# Tuning a minibinder against an actinomycete transcriptional regulator

The target was a transcriptional regulator from Actinomycetes, possibly just one domain of it: MRRLGELEAEIMDCLWKWGRPATVREVVDDINAHRPAAYTTVMTVATILYNKGWLTREKQGQAWLYTPVRSREAYSAALMEDALAASEDRSAALVHFVEGMTDDEVSALREALRSTGRGL

The starting design was an 89-residue minibinder: MSKLEKYKAQKEQFEEELERLKEVKSKEEFIEAIMELFGDYVDKDEVREALEESDGGEDFVREFIDDFQSDYYDFEDFVEELEEELKNQ

Co-folded model of the target and the binder:
């Protein structure tokens, strides 16, 4: 899975945190609260994300409403898979990854392994 | 620069971008225009892929430019409304 560019990530972050369909204008306004972003740039990048299958959209009046296809967690999981696939020694990478986990994350991993039937 | 002056400058740039896009007559010209205007934010291969995914690509180009133009008219109206509001202060 390809990493998102900076603006792509900002657009996705807006849409993920809102959890509802949103317009380019809404995204532009949110980004502009932190830094300048041109409407046409955000519109163009959002359209590319849509065509790449990262967003769906539906028309409401004259404006498109965008929704992420994947949750933030699904995207994060795909990045983890790519990082693991790039490792020379995947077992060692997993050991290091687990050693860095918080107690809550370890608990979530145990539950995931149990619920999928992969744990012993 | 005042808020109105900033929006008027943005409107001029938006119009210039639209005029550049309206010159596009082919998928190759569309890629060139997008890279010229937005190349800091999109990858050329991503634009190419988008055109291939849309089956012939001409529908994607036409829809993009139509949406861009529609958004320009909305922005033009916004700037005009802001200017009228400031005259009434």
């Amino acid at each position: 899975m390809r990493r998102l560019g900076e603006l792509e990530a900002e657009i996705m972050d807006c849409l993920w945190k809102w959890g509802r369909p949103a317009t380019v204008r809404e995204v532009v306004d949110d980004i502009n609260a932190h830094r300048p972003a041109a409407y046409t740039t955000v519109m163009t990048v959002a359209t590319i994300l849509y065509n790449k299958g990262w967003l769906t959209r539906e028309k409401q009046g004259q404006a498109w409403l965008y929704t992420p296809v994947r949750s933030r967690e699904a995207y994060s999981a795909a990045l983890m898979e790519d990082a693991l696939a790039a490792s020379e020694d995947r077992s060692a990478a997993l050991v290091h990854f687990v050693e860095g986990m918080t107690d809550d994350e370890v608990s979530a991993l145990r539950e995931a392994l149990r619920s999928t039937g992969r744990g012993l | 620069m005042s808020k109105l002056e900033k929006y008027k400058a943005q409107k001029e740039q938006f119009e210039e971008e639209l005029e550049r896009l309206k010159e596009v007559k082919s998928k190759e010209e569309f890629i060139e225009a997008i890279m010229e205007l937005f190349g800091d934010y999109v990858d050329k291969d991503e634009v190419r892929e988008a055109l291939e995914e849309s089956d012939g690509g001409e529908d994607f180009v036409r829809e993009f430019i139509d949406d861009f133009q529609s958004d320009y008219y909305d922005f033009e109206d916004f700037v005009e409304e802001l200017e009228e509001e400031l005259k009434n202060q």

The site centred on a helical stretch of the target, where Y39, M43 and several threonines led to the polar N51 and K52, with R57 and W64 on nearby strands. The binder met it with four helices and a loop.

Every structure and binding outcome here was computed, with nothing measured. Each mutant was made from, and compared with, the best design so far, called the working design. Residues belong to the binder unless marked as the target's.

## 1. F38H + D67E

F38 in helix 2 lay against target T40, T41 and T44, while D67 in helix 4 hydrogen-bonded to target W64. The mutant's predicted affinity trailed the working design's by far.

H38 hydrogen-bonded to target T41 but left target T44, and E67 traded its bond for contact with target M43 and a salt bridge to target R57. The new polar pairings may not have repaid the cost of shedding water.

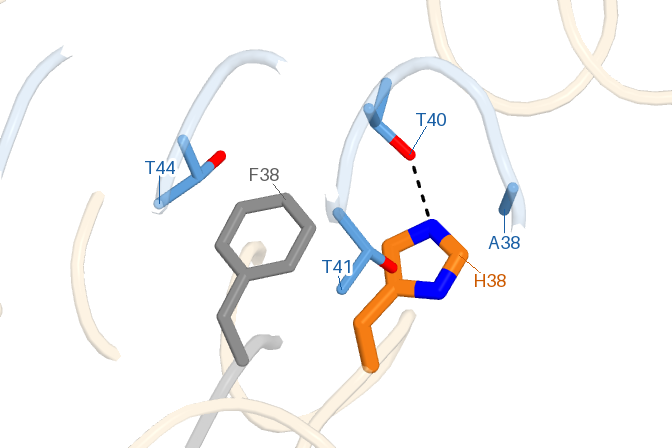
F38H beside target T40, T41 and T44, with the old side chain gray, the new one orange and target residues blue. Each close-up shows one of several predicted models, with close polar atoms joined by dashes; a bond that most other predictions lack is treated as absent in the text.

## 2. M35L + L37I + F38Y

Of these helix 2 residues, only F38 steadily touched the target, at its threonines. When the swaps were introduced, predicted binding declined.

Y38 kept the same partners, and L35 and I37 stayed off the interface. Burying a hydroxyl or disturbing the binder's own packing could have been responsible.

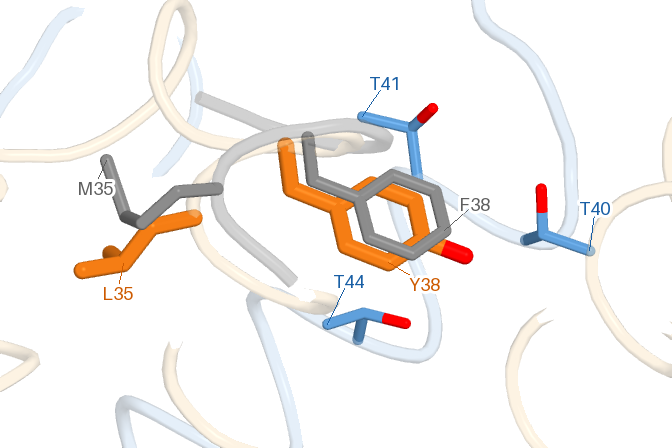
F38Y and M35L, shown with target T40, T41 and T44.

## 3. E17L + F64D + F68L

E17 in helix 1 hydrogen-bonded to target T40. In helix 4, F64 covered target M43, T44 and T47, and F68 covered target T40 and M43. Should these swaps be made, the prediction ran, recognition would deteriorate sharply.

No reliable binding pose emerged. Removing two rings and a hydrogen bond while putting a charge among methyl groups probably dismantled the interface's centre.

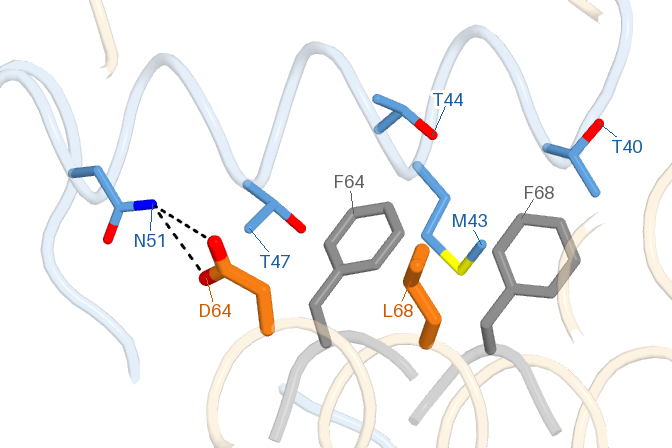
F68L and F64D, shown with target T40, M43, T44 and T47.

## 4. E46R + F64T + D74Y

E46 in helix 3 formed salt bridges with target R2 and K52, F64 covered the central threonine-rich surface, and D74 in helix 4 grazed target Q62. For modelled binding, the trio was highly detrimental.

The binder shifted. R46 paired with target E8 and Y74 met target A63, but T64 only brushed target T47. Gains at the rim apparently could not replace the central ring and the original salt bridges.

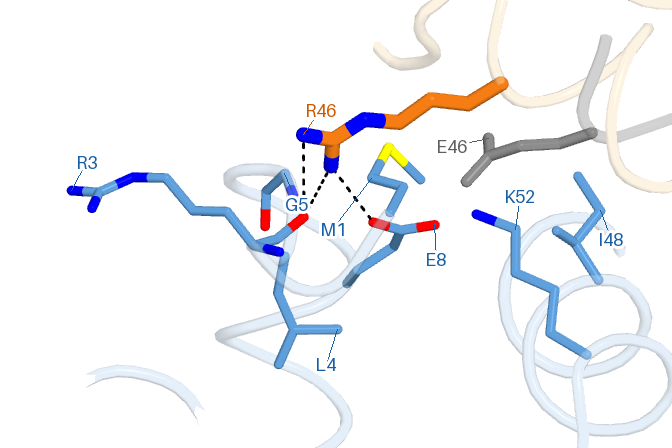
E46R, shown with target R3, E8 and K52.

## 5. Y41F + F64W

Y41, in the loop after helix 2, rested on target L7 and T41, and F64 on target M43, T44 and T47. By prediction, the pair was likely a setback.

F41 kept its partners, whereas the binder's new W64 sat on target T47 and I48, away from target M43 and T44. The larger ring may have fitted poorly, though the missing hydroxyl at 41 could also have mattered.

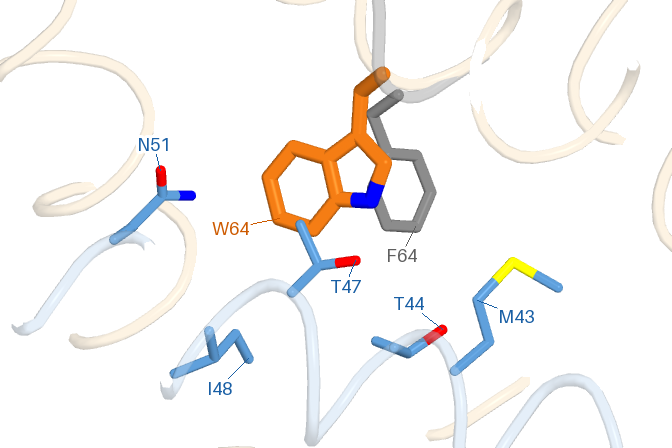
F64W, shown with target M43, T44, T47 and I48.

## 6. E49D + A50R + F75I

In helix 3, A50 nestled against target N51 with a backbone hydrogen bond, and E49 grazed the same residue. F75 in helix 4 brushed target R25. Honestly, this mutant looked like a big step backward in the prediction.

It could not be placed on the target with confidence. One possibility is that the long, positive R50 was unwelcome beside target K52.

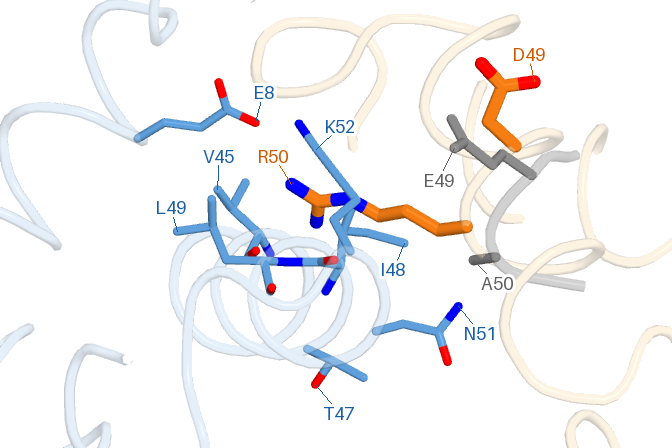
A50R and E49D laid onto the earlier design's pose, with target I48, N51 and K52.

## 7. D71E + Y72F

D71 in helix 4 hydrogen-bonded to target Y39, while Y72 had no lasting target contact. The computed affinity roughly equalled the working design's, so neither swap was kept.

The longer E71 retained that bond and also reached target M43, A63 and the backbone of target W64. F72 stayed uninvolved. The extra contacts brought no evident benefit.

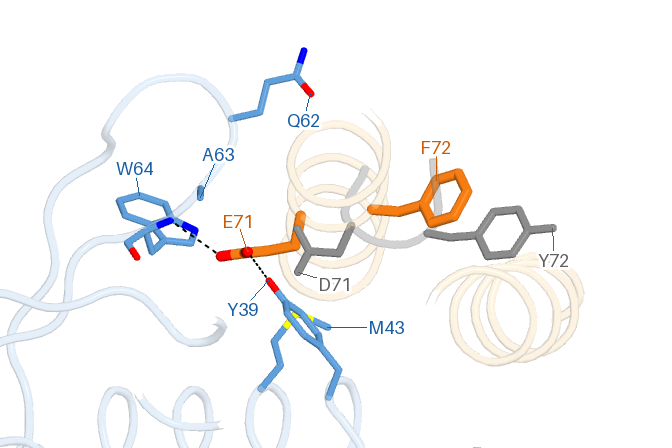
D71E and Y72F, shown with target Y39, M43, A63 and W64.

## 8. L51F + D67L + F68Y

L51 in helix 3 skimmed target N51, D67 bonded to target W64, and F68 lay on target T40 and M43. When these swaps went in, modelled binding declined steeply.

F51 and Y68 kept their predecessors' partners, and L67 leaned on target W64 without the hydrogen bond. Losing that bond and crowding a hydroxyl into the centre were both plausible costs.

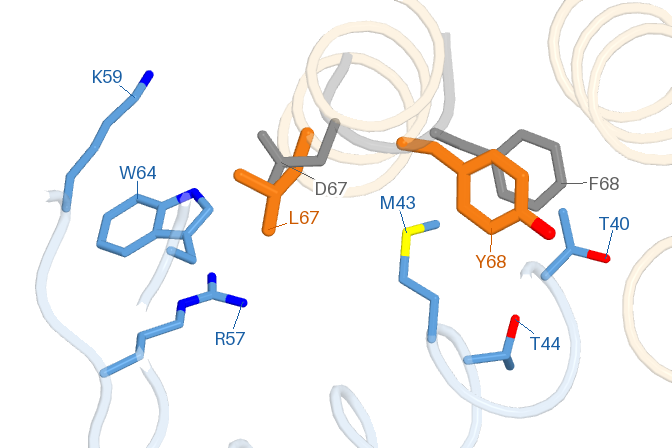
F68Y and D67L, shown with target T40, M43, R57 and W64.

## 9. F38A + V42F + A50V

F38 spanned target T40, T41 and T44, loop residue V42 grazed target V45 and I48, and A50 sat against target N51. Should all three change, recognition was expected to continue about unaltered, and the working design stood.

In a shifted pose, A38 held only target T44 and V50 made glancing contacts, but F42 settled onto target V45 and I48. A new ring on that greasy patch may have offset the one removed.

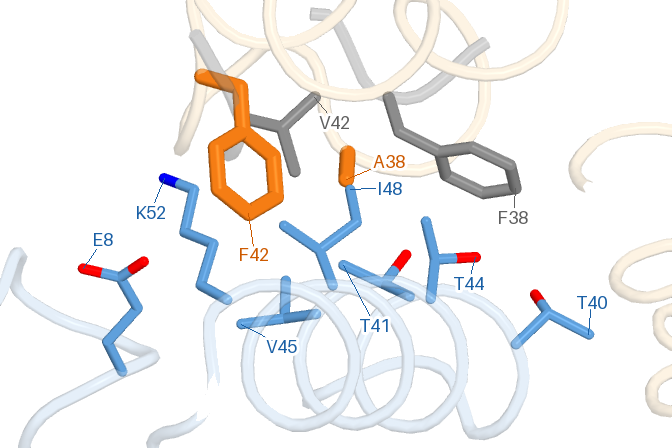
F38A and V42F, shown with target T44, V45 and I48.

## 10. D43S + E53I + F75H

All three were peripheral: loop residue D43 grazed target R2, E53 in helix 3 target N51, and F75 target R25. For predicted binding, the set was essentially neutral, and it was dropped.

H75 hydrogen-bonded to target R25, S43 lost touch and I53 stayed marginal. Exposed hydrogen bonds compete with water, which may explain the small return.

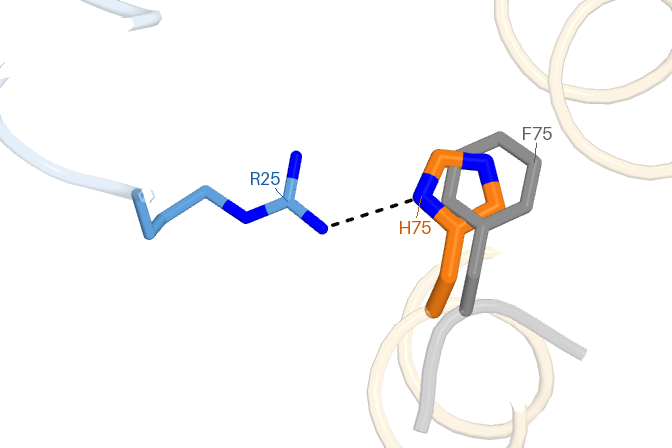
F75H, shown with target R25.

## 11. I34M + F68R

I34 in helix 2 just reached target T44, and F68 pressed on target T40 and M43. The computation marked this pair as a likely setback.

R68 hydrogen-bonded to target T44, M34 lost contact and the binder moved, pulling F14 off target Y39 and E17 off target T40. A charge in this snug spot may have dislodged helix 1.

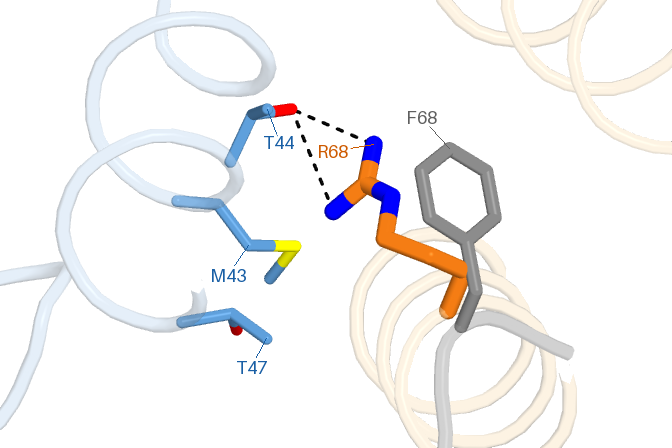
F68R, with the old binder laid onto the new pose, beside target M43, T44 and T47.

## 12. F38Y + A50G + F60Y

F38 covered the target's threonines, A50 met target N51, and F60 in helix 4 touched target T47 and N51. Frankly, the modelled mutant looked like a long step backward.

It yielded no trustworthy pose to inspect. Glycine may have loosened helix 3, and two added hydroxyls may have been costly to bury.

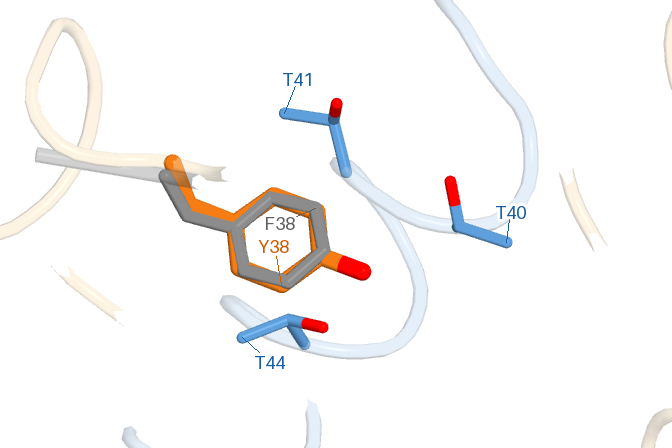
F38Y, shown with target T40, T41 and T44.

## 13. Q10N + A50L

Q10 in helix 1 had no steady target partner, and A50 sat against target N51. The predicted affinity conferred by the pair exceeded that of the working design, and both swaps were carried forward.

L50 lay across target N51 and K52, while N10 only skimmed target A38 and Y39. Elsewhere, F14 gained target M43, D71 moved from target Y39 to target M43, and Y7 bonded to target D29. Leucine's longer nonpolar reach is an attractive explanation, but neither swap was tested alone.

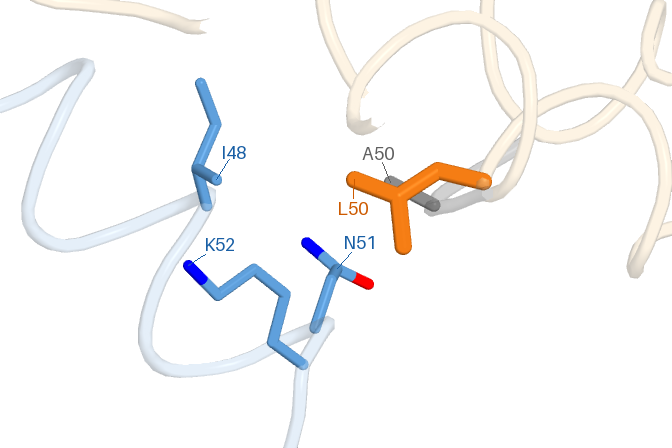
A50L, shown with target I48, N51 and K52.

## 14. F14H + F68S + F75I

F14 in helix 1 covered target Y39, T40 and M43, sharing the latter two with F68, and F75 now rested on target Y39. When the swaps entered the new working design, computed binding declined.

H14 lost target M43, S68 scarcely reached it, and I75 kept target Y39. Uncovering the hydrophobic methionine was a likely cost.

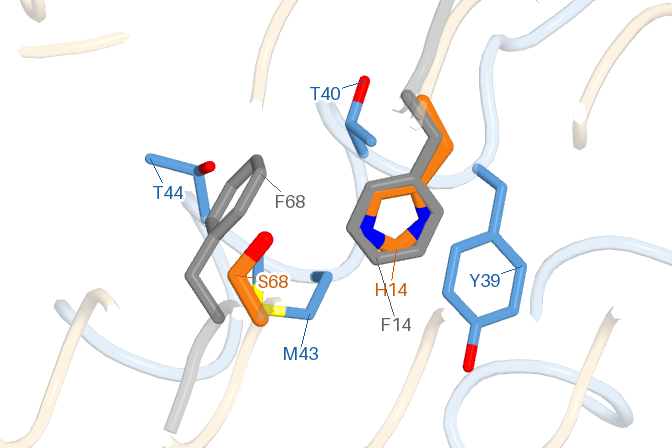
F14H and F68S, shown with target Y39, T40 and M43.

## 15. N10E + F75Q

N10 skimmed target A38 and Y39, and F75 leaned on that same tyrosine. Were both swapped, recognition was predicted to continue much as before, so neither was adopted.

E10 and Q75 made only light contacts around target R25, and D71 regained its bond to target Y39. These edge positions seemed to tolerate polar side chains.

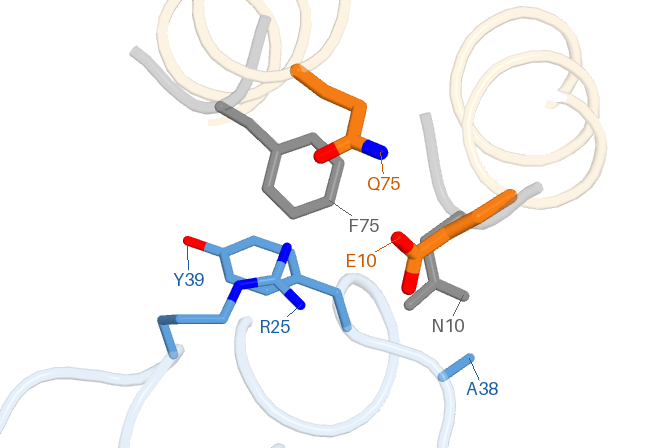
N10E and F75Q, shown with target R25, A38 and Y39.

## 16. K3L + N10M + Y41D

In helix 1, K3 grazed target D29 and N10 target A38 and Y39. Y41 rested on target L7 and T41. For expected binding, the combination was detrimental.

L3 and M10 touched little or nothing. D41 kept the tyrosine's partners, but E46 lost its salt bridge to target R2. A small carboxylate probably made a poor cover for the target's leucine.

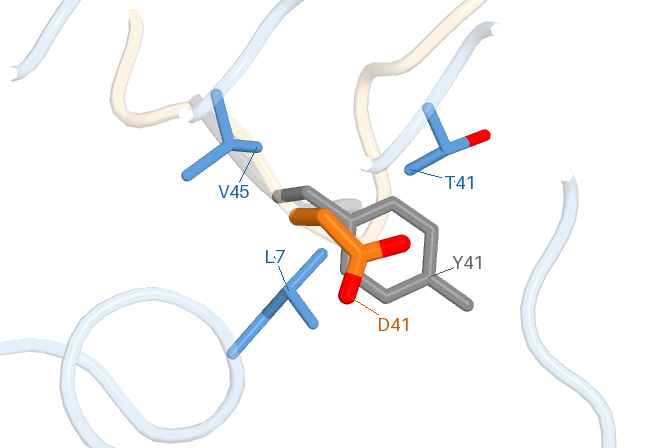
Y41D, shown with target L7, T41 and V45.

## 17. Y7R + D71R + F75Y

Y7 in helix 1 hydrogen-bonded to target D29, D71 touched target M43, and F75 lay on target Y39. By prediction, the trio was likely an improvement, and it joined the working design.

R7 had no steady target contact, and Y75 stayed on target Y39. R71 stretched along target M43 and W64 and hydrogen-bonded to the backbone of target Q62, while D67 bonded to target W64. Arginine's reach may have outweighed repulsion from nearby target K59, although its contribution was not isolated.

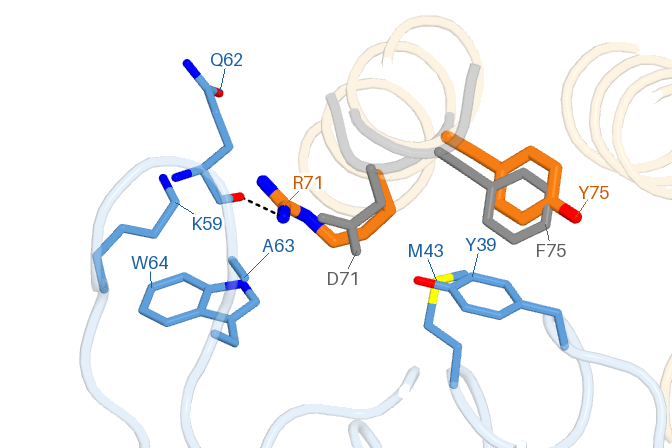
D71R and F75Y, shown with target Y39, M43, K59, Q62 and W64.

## 18. K6I + F14A + Y41F

K6 in helix 1 had no regular target partner, F14 covered target Y39, T40 and M43, and Y41 met target L7 and T41. Honestly, this one looked like a step backward for predicted binding.

A14 merely brushed target T40, I6 grazed target N32, and F41 kept its partners. D67 also lost a salt bridge to target R57. The gap at 14 seemed the clearest cost, though Y41F had appeared in an earlier setback too.

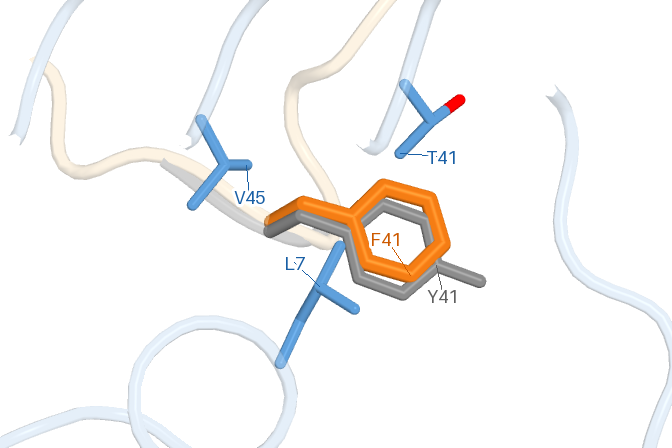
Y41F, shown with target L7, T41 and V45.

## 19. F14N + F38A + F64L

F14 lay on target Y39, T40 and M43, F38 on target T40, T41 and T44, and F64 on target T47. The modelled affinity fell far behind the working design's.

No dependable complex was found. Removing three rings, with none added elsewhere, probably left too little surface to grip the target's helix.

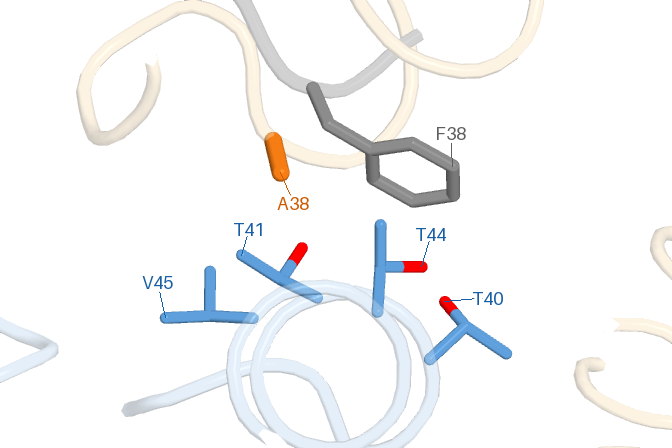
F38A, shown with target T40, T41 and T44.

## What this target wants

The best design carried Y7R + Q10N + A50L + D71R + F75Y. It was predicted to bind better than the start, with a confidently modelled interface.

Its sequence was: MSKLEKRKANKEQFEEELERLKEVKSKEEFIEAIMELFGDYVDKDEVRELLEESDGGEDFVREFIDDFQSRYYDYEDFVEELEEELKNQ

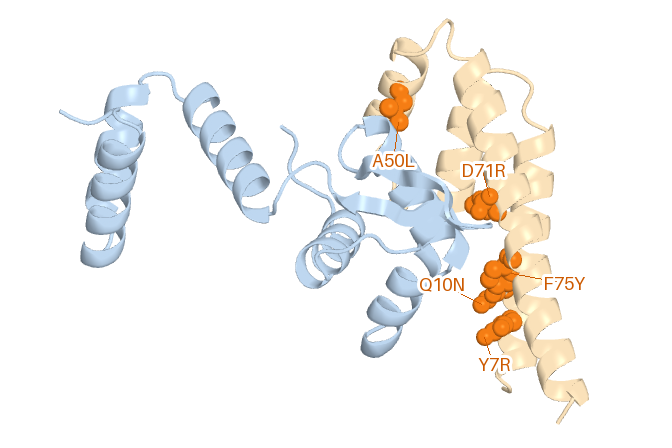
The final complex, with the target pale blue, the binder pale orange and side chains that differ from the start as orange spheres.

The predictions favored phenylalanines at binder positions 14, 38, 64 and 68, covering target Y39, M43 and the neighbouring threonines, whose methyl groups offer nonpolar packing. Every mutant that altered 14, 64 or 68 fared worse, though always with other swaps aboard. Losing F38 was tolerated only alongside V42F + A50V.

Around that centre, they favored keeping Y41 against target L7 and T41, along with three acids: E17 for target T40, E46 for target R2 and K52, and D67 for target R57 and W64. The gains came in mutants that included longer side chains at the flanks, leucine at 50 over target N51 and K52, and arginine at 71 along target M43 and W64. Binder positions 10 and 75 appeared more forgiving.

The predictions argued against shrinking the central rings without replacement, giving them hydroxyls, exchanging them for charges, or enlarging 64 to tryptophan. Glycine and arginine at 50 were also suspect. New polar contacts did not appear to make up for lost packing in the middle of the site.